# Side-chain preferences of a minibinder against LolB

## The target and its site

The target is the outer-membrane lipoprotein LolB from Methylophilaceae. The sequence studied may represent one domain of the protein.

Target sequence: MSQARFTLALTLGLALLSGCTTLPVTPVASSSAPASVYAEHLAKQAQLSDFHLQGRIAVQNGQRGFSARSDWQHAGVTDQISLYSPLGSQVAEIAADPSQVSLRTQDGKLYQAADAESLTEQTLGWRLPLRGLSDWVLGRPADSAVTLSRWDDMGRLLQLQQDGWDIVYSEYLQVDGYQLPQRITLRNAQLTIKLISSQWKISPQNTGITP

The site is a face of β-strands bordered by loops. The strands present small residues such as A58, G65, S67 and A68, the hydrophobic I196, and the basic R56, R69, R183 and K194. The loops contribute R64, P86 and L87. The binder is a 65-residue minibinder that meets this surface with three helices.

Starting binder sequence: DEEEEEEEMKEAYKLAKELLKEVKNEEDMNKIYKKYFDGMDEGEEIIFDILQAFQYLFYLKFYKQ

The predicted pose of the binder on its target:
């Protein structure tokens, strides 16, 4: 028993030494878990698809900012996002499917575009990366190429670089046995988005059903 | 919780009103917003609520005619 545990520790030590040969100042403490732990975590997060997320979004483009409370319902290939004033009145509603995105303002005006980035830039002044965001808020990469990922000792994402975004995960919470991001910062060259997740409702697909 | 959110928003409005006293135009508002936004990475949820209330009060004061 003790020899098997000692052998396992030596194997982990060799992996850490390989990491230390790359750079003088490395945040090695953040990557104490093997990639297999990360892969197991991602496999668990892949069970999540539909969700209802209530939270807060704040955006800064260097000159202007935008803040709202949000209510986001993601179901299949569709998204419904409602944005609220501090007094609780709805200031915008975004509806998206694979063919188009629409936004309705408080005064009843309707705007439409092929994608959420162009629509939100036109109407709100900043680009919402909705296509990737539905995966990123669940603590997992989207389907495109990943240029950097870092995770904690539970395999939960700490940092992800994908689609031109640098995404930092600073807090997690537990919902129905899943670890979900509570605080996310997304940055690109022009924009910083900060998200706070307040309440989740999730529908895991793999609930003990036979294959 | 509704009661807890009301208390948080009440405190956020109080500070947002104080910040708004130093605002003469949109440029002033944007500078203050950016200052508090940049601190939010280690800040509490209250900072987010302050920013939201601050922008809302700015809109009411300078946009409403």
């Amino acid at each position: 028993m003790s020899q098997a545990r000692f052998t396992l520790a030596l194997t982990l030590g060799l992996a850490l030494l390989s990491g230390c040969t790359t750079l003088p100042v490395t945040p090695v403490a953040s990557s104490s878990a093997p990639a297999s732990v990360y892969a197991e975590h991602l496999a668990k997060q892949a069970q999540l698809s539909d969700f209802h997320l209530q939270g807060r979004i704040a955006v800064q483009n260097g000159q202007r900012g935008f803040s709202a409370r949000s209510d986001w319902q993601h179901a299949g290939v569709t998204d419904q996002i409602s944005l609220y004033s501090p007094l609780g009145s709805q200031v915008a509603e975004i509806a998206a499917d694979p063919s188009q995105v629409s936004l309705r303002t408080q005064d009843g005006k309707l705007y439409q575009a092929a994608d959420a980035e162009s629509l939100t830039e036109q109407t709100l002044g900043w680009r919402l990366p909705l296509r990737g965001l539905s995966d990123w808020v669940l603590g997992r990469p989207a389907d495109s190429a990943v240029t950097l990922s870092r995770w904690d000792d539970m395999g939960r994402l700490l940092q992800l670089q994908q689609d031109g975004w640098d995404i930092v995960y600073s807090e997690y919470l537990q919902v129905d046995g899943y670890q979900l991001p509570q605080r996310i910062t997304l940055r690109n060259a022009q924009l910083t988005i900060k998200l706070i997740s307040s309440q989740w409702k999730i529908s895991p697909q793999n609930t003990g059903i036979t294959p | 919780d509704e009661e807890e959110e009301e208390e948080e928003m009440k405190e956020a409005y109080k500070l947002a009103k104080e910040l708004l006293k130093e605002v003469k135009n949109e440029e002033d508002m944007n500078k203050i917003y950016k200052k508090y936004f940049d601190g939010m990475d280690e800040g509490e949820e209250i900072i987010f609520d302050i920013l939201q209330a601050f922008q809302y009060l700015f809109y009411l004061k300078f946009y409403k005619q």

Every structure and every binding outcome described here is a computational prediction, not a measurement. Each mutant is made from the best design so far, called the incumbent, and compared with it. Mutations always refer to the binder.

## The strand face and the P86 loop

The first mutant is Y33F+F48Y. In helix 2, Y33 lies against target G65 and hydrogen-bonds to S67 and the backbone of V59 and F66. In helix 3, F48 covers target R56, I57, A58, A68 and I196. Predicted affinity is higher than that of the starting design, and this mutant becomes the incumbent. F33 trades its hydrogen bonds for packing along target G65, F66 and S67, while Y48 reaches K194 and gains a backbone hydrogen bond with S67. The rings may fit the sheet better this way, but their contributions cannot be separated.

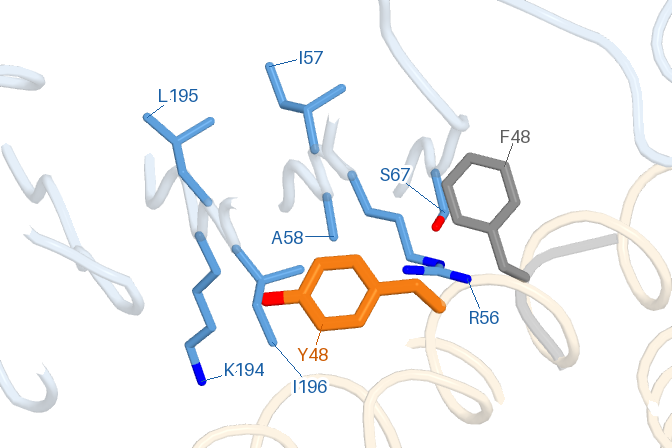
Close-up of F48Y, with the old side chain in gray, the new one in orange, and target residues including R56, A58, S67, K194 and I196 in blue. These views use one predicted model apiece and draw its polar contacts as dashes; the description keeps to bonds found in a majority of the models.

E45T alters a helix 3 glutamate that rests on target R56 and I196 and forms a salt bridge with R56. The mutation is expected to leave affinity intact, and the incumbent stays. Threonine keeps the packing without the charge, which suggests that this salt bridge adds little.

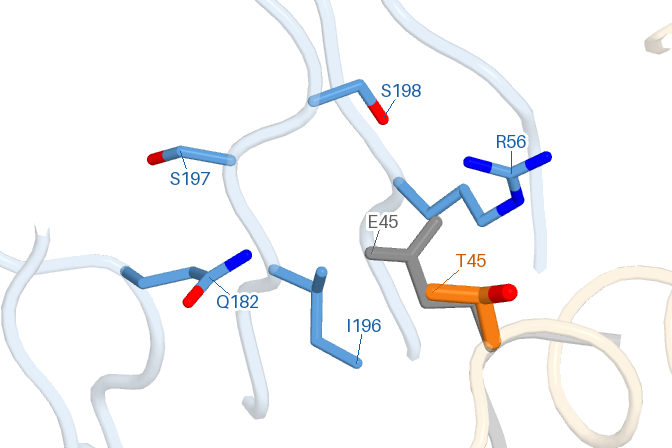
Close-up of E45T with target R56, I196 and S198.

Y13F removes the hydroxyl from a helix 1 ring that contacts target P86. Per the model, it probably enhances recognition of LolB, and it is carried forward. F13 touches both P86 and L87. A wholly nonpolar ring plausibly suits this hydrophobic loop, where a hydroxyl could be costly to shield from water.

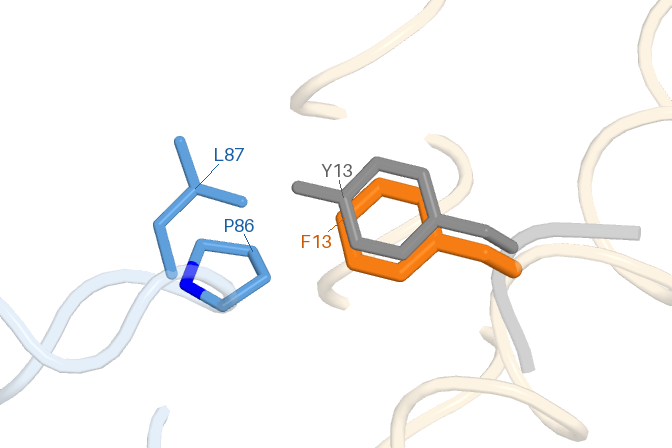
Close-up of Y13F with target P86 and L87.

## The arginines and the neighbouring sheet

D49Q neutralizes a helix 3 aspartate that forms salt bridges with target R56 and R69. The prediction is a much worse binder, and D49 is retained. Glutamine still touches R56 but cannot pair charges. Binder E8 also loses its bridges to these arginines, and binder M9 leaves R69. The aspartate therefore appears to organize a wider charged network.

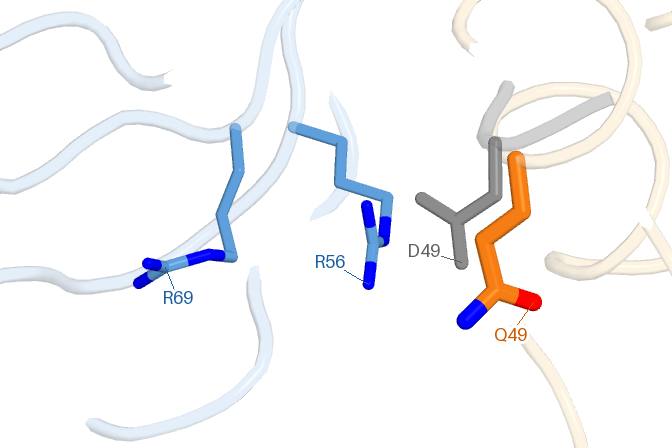
Close-up of D49Q with target R56 and R69.

K34E+Y48I changes a lysine lying against target Q60 and the tyrosine that spans the strands from R56 to K194. Modelled affinity is lower than the incumbent's, so neither mutation is kept. E34 still meets Q60, whereas I48 loses I57, K194 and the hydrogen bond with S67. A smaller, branched side chain probably covers the sheet less well, although the charge reversal may also contribute.

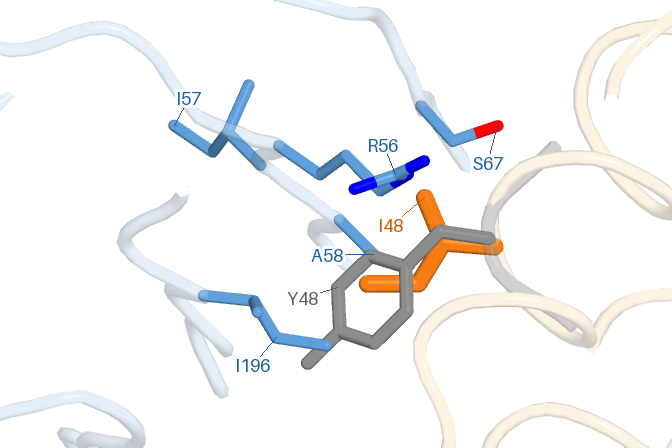
Close-up of Y48I with target R56, I57, A58, S67 and I196, the old binder laid onto the new pose.

E26R reverses the charge of a helix 2 residue that pairs with target R64. It is expected to lower affinity and is set aside. The new arginine sits close to R64, so repulsion likely replaces attraction. Binder E8 and M9 also lose contact with target R69.

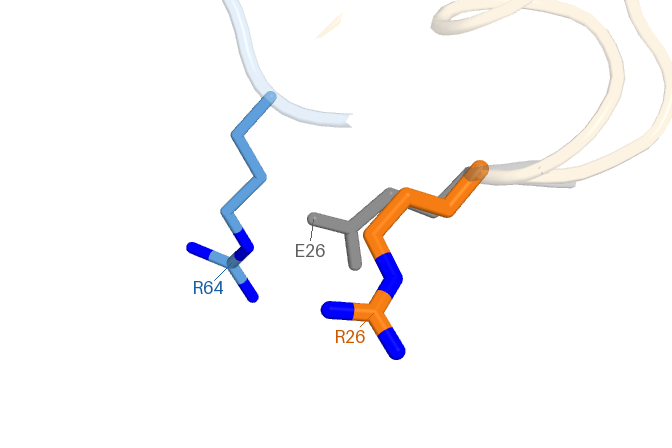
Close-up of E26R with target R64.

E44N+L51N alters a loop residue that only grazes target R183 and a helix 3 residue that only grazes S67. Recognition is predicted to remain about the same, and the incumbent stands. N44 has no stable partner, and N51 stays at the fringe of S67. Both positions seem peripheral.

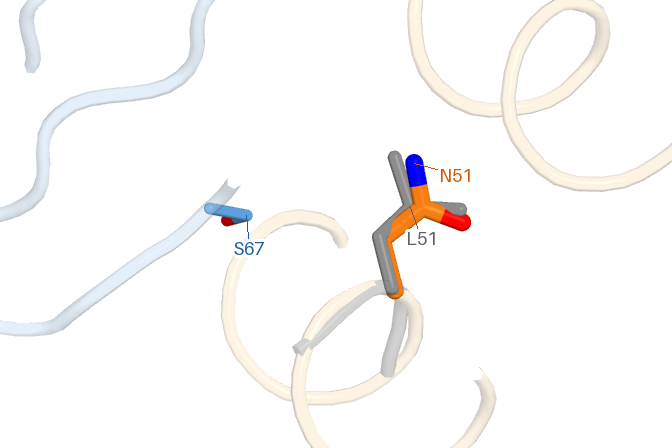
Close-up of L51N with target S67.

F37H+A53R replaces a helix 2 phenylalanine seated among target A58, V59, Q60, T192 and K194, together with a helix 3 alanine just within reach of P86. The computed result is a much worse binder, which is discarded. The complex cannot be modelled with confidence, so no new contacts can explain the result. Weaker hydrophobic packing at 37 and a bulky cation near the target's arginines are both possible causes.

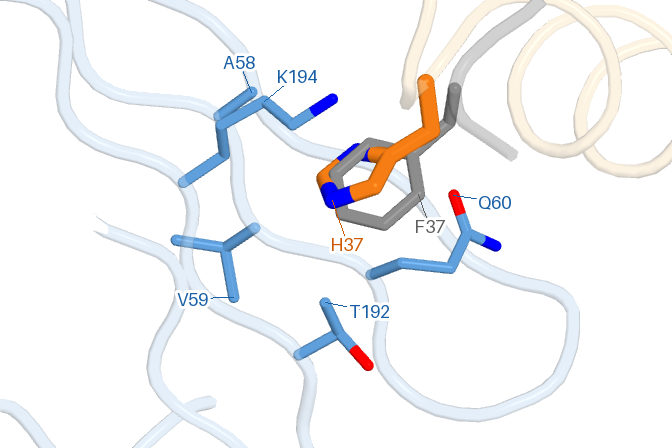
Close-up of F37H with target A58, V59, Q60, T192 and K194.

## Helix 1 and the packing around P86

E8M+A53V changes a helix 1 glutamate bridging target R56 and R69, along with the alanine at the edge of P86. Predicted affinity is higher, and the mutant becomes the incumbent. M8 has little contact with the arginines, but binder E5, about a helical turn away, takes over the salt bridges. V53 now rests against P86, while binder F13 loses L87. The gain may reflect the rearranged charge pairing, the added packing, or both.

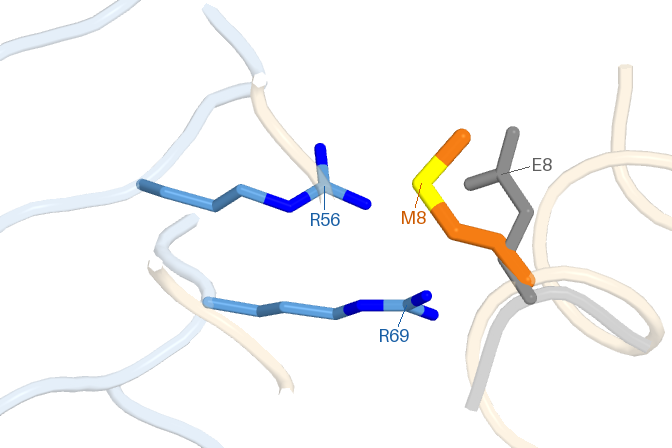
Close-up of E8M with target R56 and R69.

M9F+N30Q alters a methionine lying across target R69 and P86 and an asparagine in faint contact with Q63 and R64. The pair is expected to lower affinity and is not adopted. Q30 gains contact with R64 and a hydrogen bond to the G65 backbone. However, F9 reaches only P86, and binder E5 loses its backbone hydrogen bond with R69. Flexible methionine may span this gap better than a rigid ring, though neither mutation is tested alone.

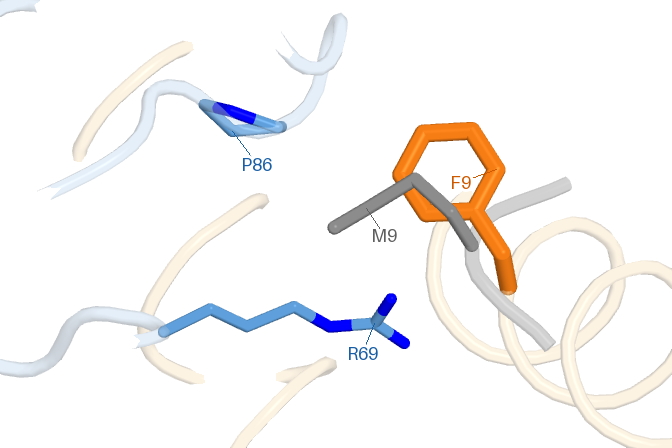
Close-up of M9F with target R69 and P86.

M40L+V53A changes a helix 2 methionine that touches target A58 and K194 and makes a backbone hydrogen bond with R183, and it removes the valine against P86. Per the model, recognition probably remains intact, and the incumbent is unchanged. L40 keeps K194 and R183 but loses A58, while A53 draws back from P86. This hints that V53 was not the main source of the earlier gain, unless L40 compensates for its loss.

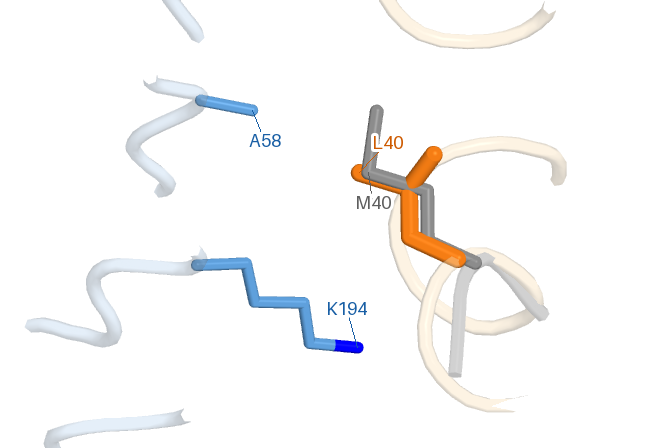
Close-up of M40L with target A58 and K194.

F33M+Q52V replaces the ring along target G65, F66 and S67, and a helix 3 glutamine that contacts S67, A68 and P86 and hydrogen-bonds to the Y84 backbone. A much worse binder is predicted, so both original residues stay. M33 touches only G65, and V52 keeps its packing but loses the hydrogen bond. Reduced coverage of the strand, the missing polar anchor, or both could account for the drop.

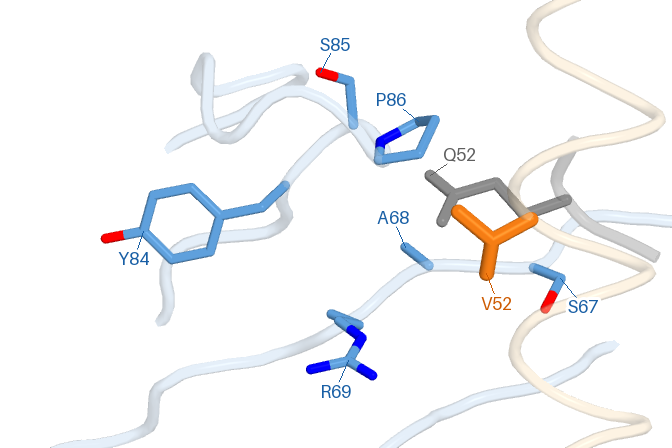
Close-up of Q52V with target S67, A68, Y84 and P86.

## The strands around K194 and I196

D41E lengthens a helix 2 aspartate that hydrogen-bonds to target T185 and pairs with K194. Modelled affinity is similar to the incumbent's, and D41 remains. Glutamate pairs with target R187 instead. With several basic residues nearby, one partner can apparently stand in for another.

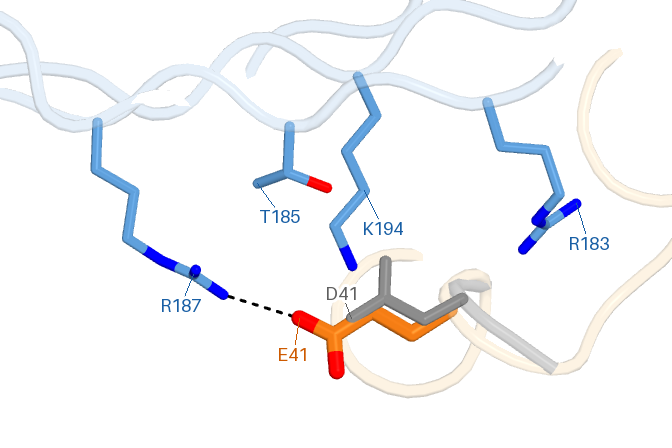
Close-up of D41E with target T185, R187 and K194, the old binder laid onto the new pose.

M8Y+F37E alters the methionine at the margin of target R56 and R69 and the phenylalanine among A58, V59, Q60, T192 and K194. It is expected to lower affinity sharply and is dropped. Y8 remains marginal, although binder E5 loses its bridge to R56. E37 gains a salt bridge with K194 but abandons the rest of its patch. The ion pair probably cannot replace the ring's broad packing, but a contribution from Y8 is not excluded.

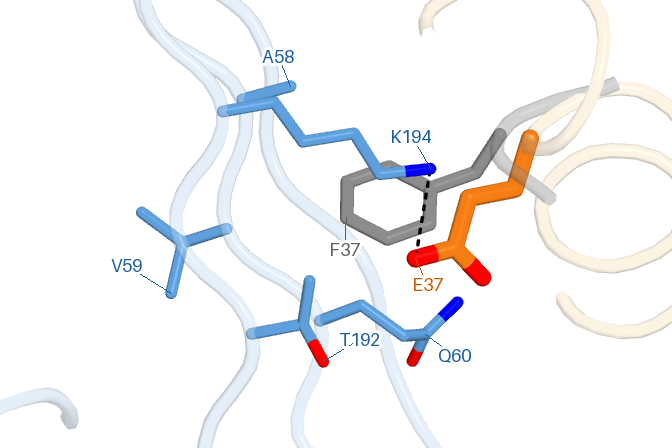
Close-up of F37E with target A58, V59, Q60, T192 and K194.

E45Q returns to the glutamate that touches target I196 and bridges to R56. It probably leaves recognition intact, according to the model, and is not carried forward. Glutamine preserves the packing and hydrogen-bonds to R56 and S198. As with threonine, the charge at 45 appears dispensable.

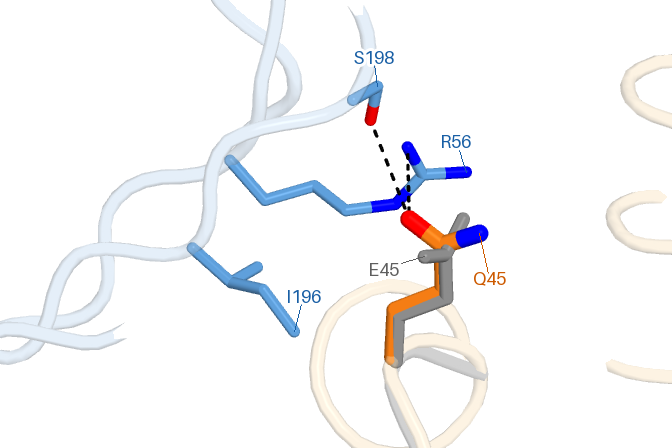
Close-up of E45Q with target R56, I196 and S198, the old binder laid onto the new pose.

Y48F+Q52I changes the tyrosine spread across the strands and the glutamine bonded to the target's Y84 backbone. The prediction is a worse binder, and the incumbent holds. F48 gains L195 but loses I57 and the hydrogen bond with S67. I52 adds contacts with R56 and R69 and a backbone hydrogen bond with S67, yet loses the bond to Y84. That loss is shared with the valine mutant and suggests that the glutamine amide matters, although both mutants carry a second mutation.

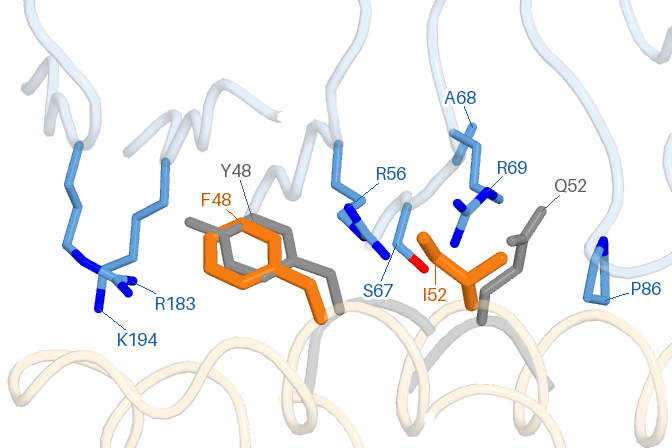
Close-up of Y48F+Q52I with target R56, S67, A68, R69, P86 and K194.

## The resulting complex

The best design overall is E8M+Y13F+Y33F+F48Y+A53V. It is predicted to bind far better than the starting design, and its interface is modelled with confidence.

Final binder sequence: DEEEEEEMMKEAFKLAKELLKEVKNEEDMNKIFKKYFDGMDEGEEIIYDILQVFQYLFYLKFYKQ

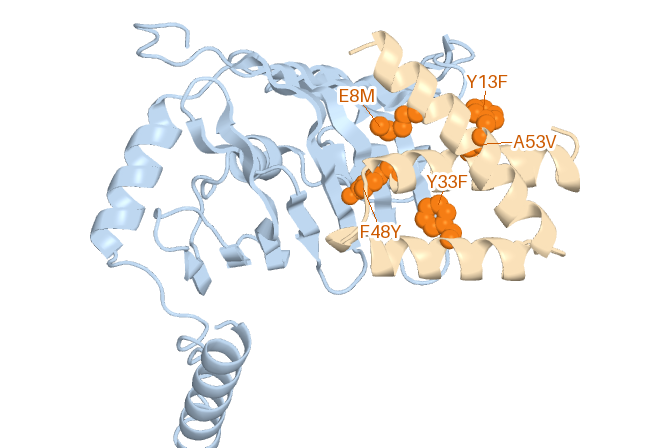
The whole final complex, with the target in pale blue, the binder in pale orange, and side chains that differ from the start as orange spheres.

## What LolB asks of a binder

The predictions favor aromatic residues across the strand face: phenylalanine at binder positions 33 and 37 and tyrosine at 48. They also favor glutamine at 52, reaching the target's Y84 backbone, and methionine at 9, spanning target R69 and P86. These preferences all come from paired mutations and are less certain than those shown by single changes.

Single mutations support aspartate at binder position 49, facing target R56 and R69, and phenylalanine over tyrosine at 13, beside P86. In the best design, binder E5 also pairs with those arginines. Binder position 41 accepts either acid, 45 tolerates threonine or glutamine, and 40, 44 and 51 appear permissive. At 53, either alanine or valine seems adequate.

The models argue against neutralizing binder D49, placing arginine at 26 opposite target R64, exchanging the aromatic residues for polar or aliphatic ones, and replacing binder Q52 with a branched hydrophobic side chain.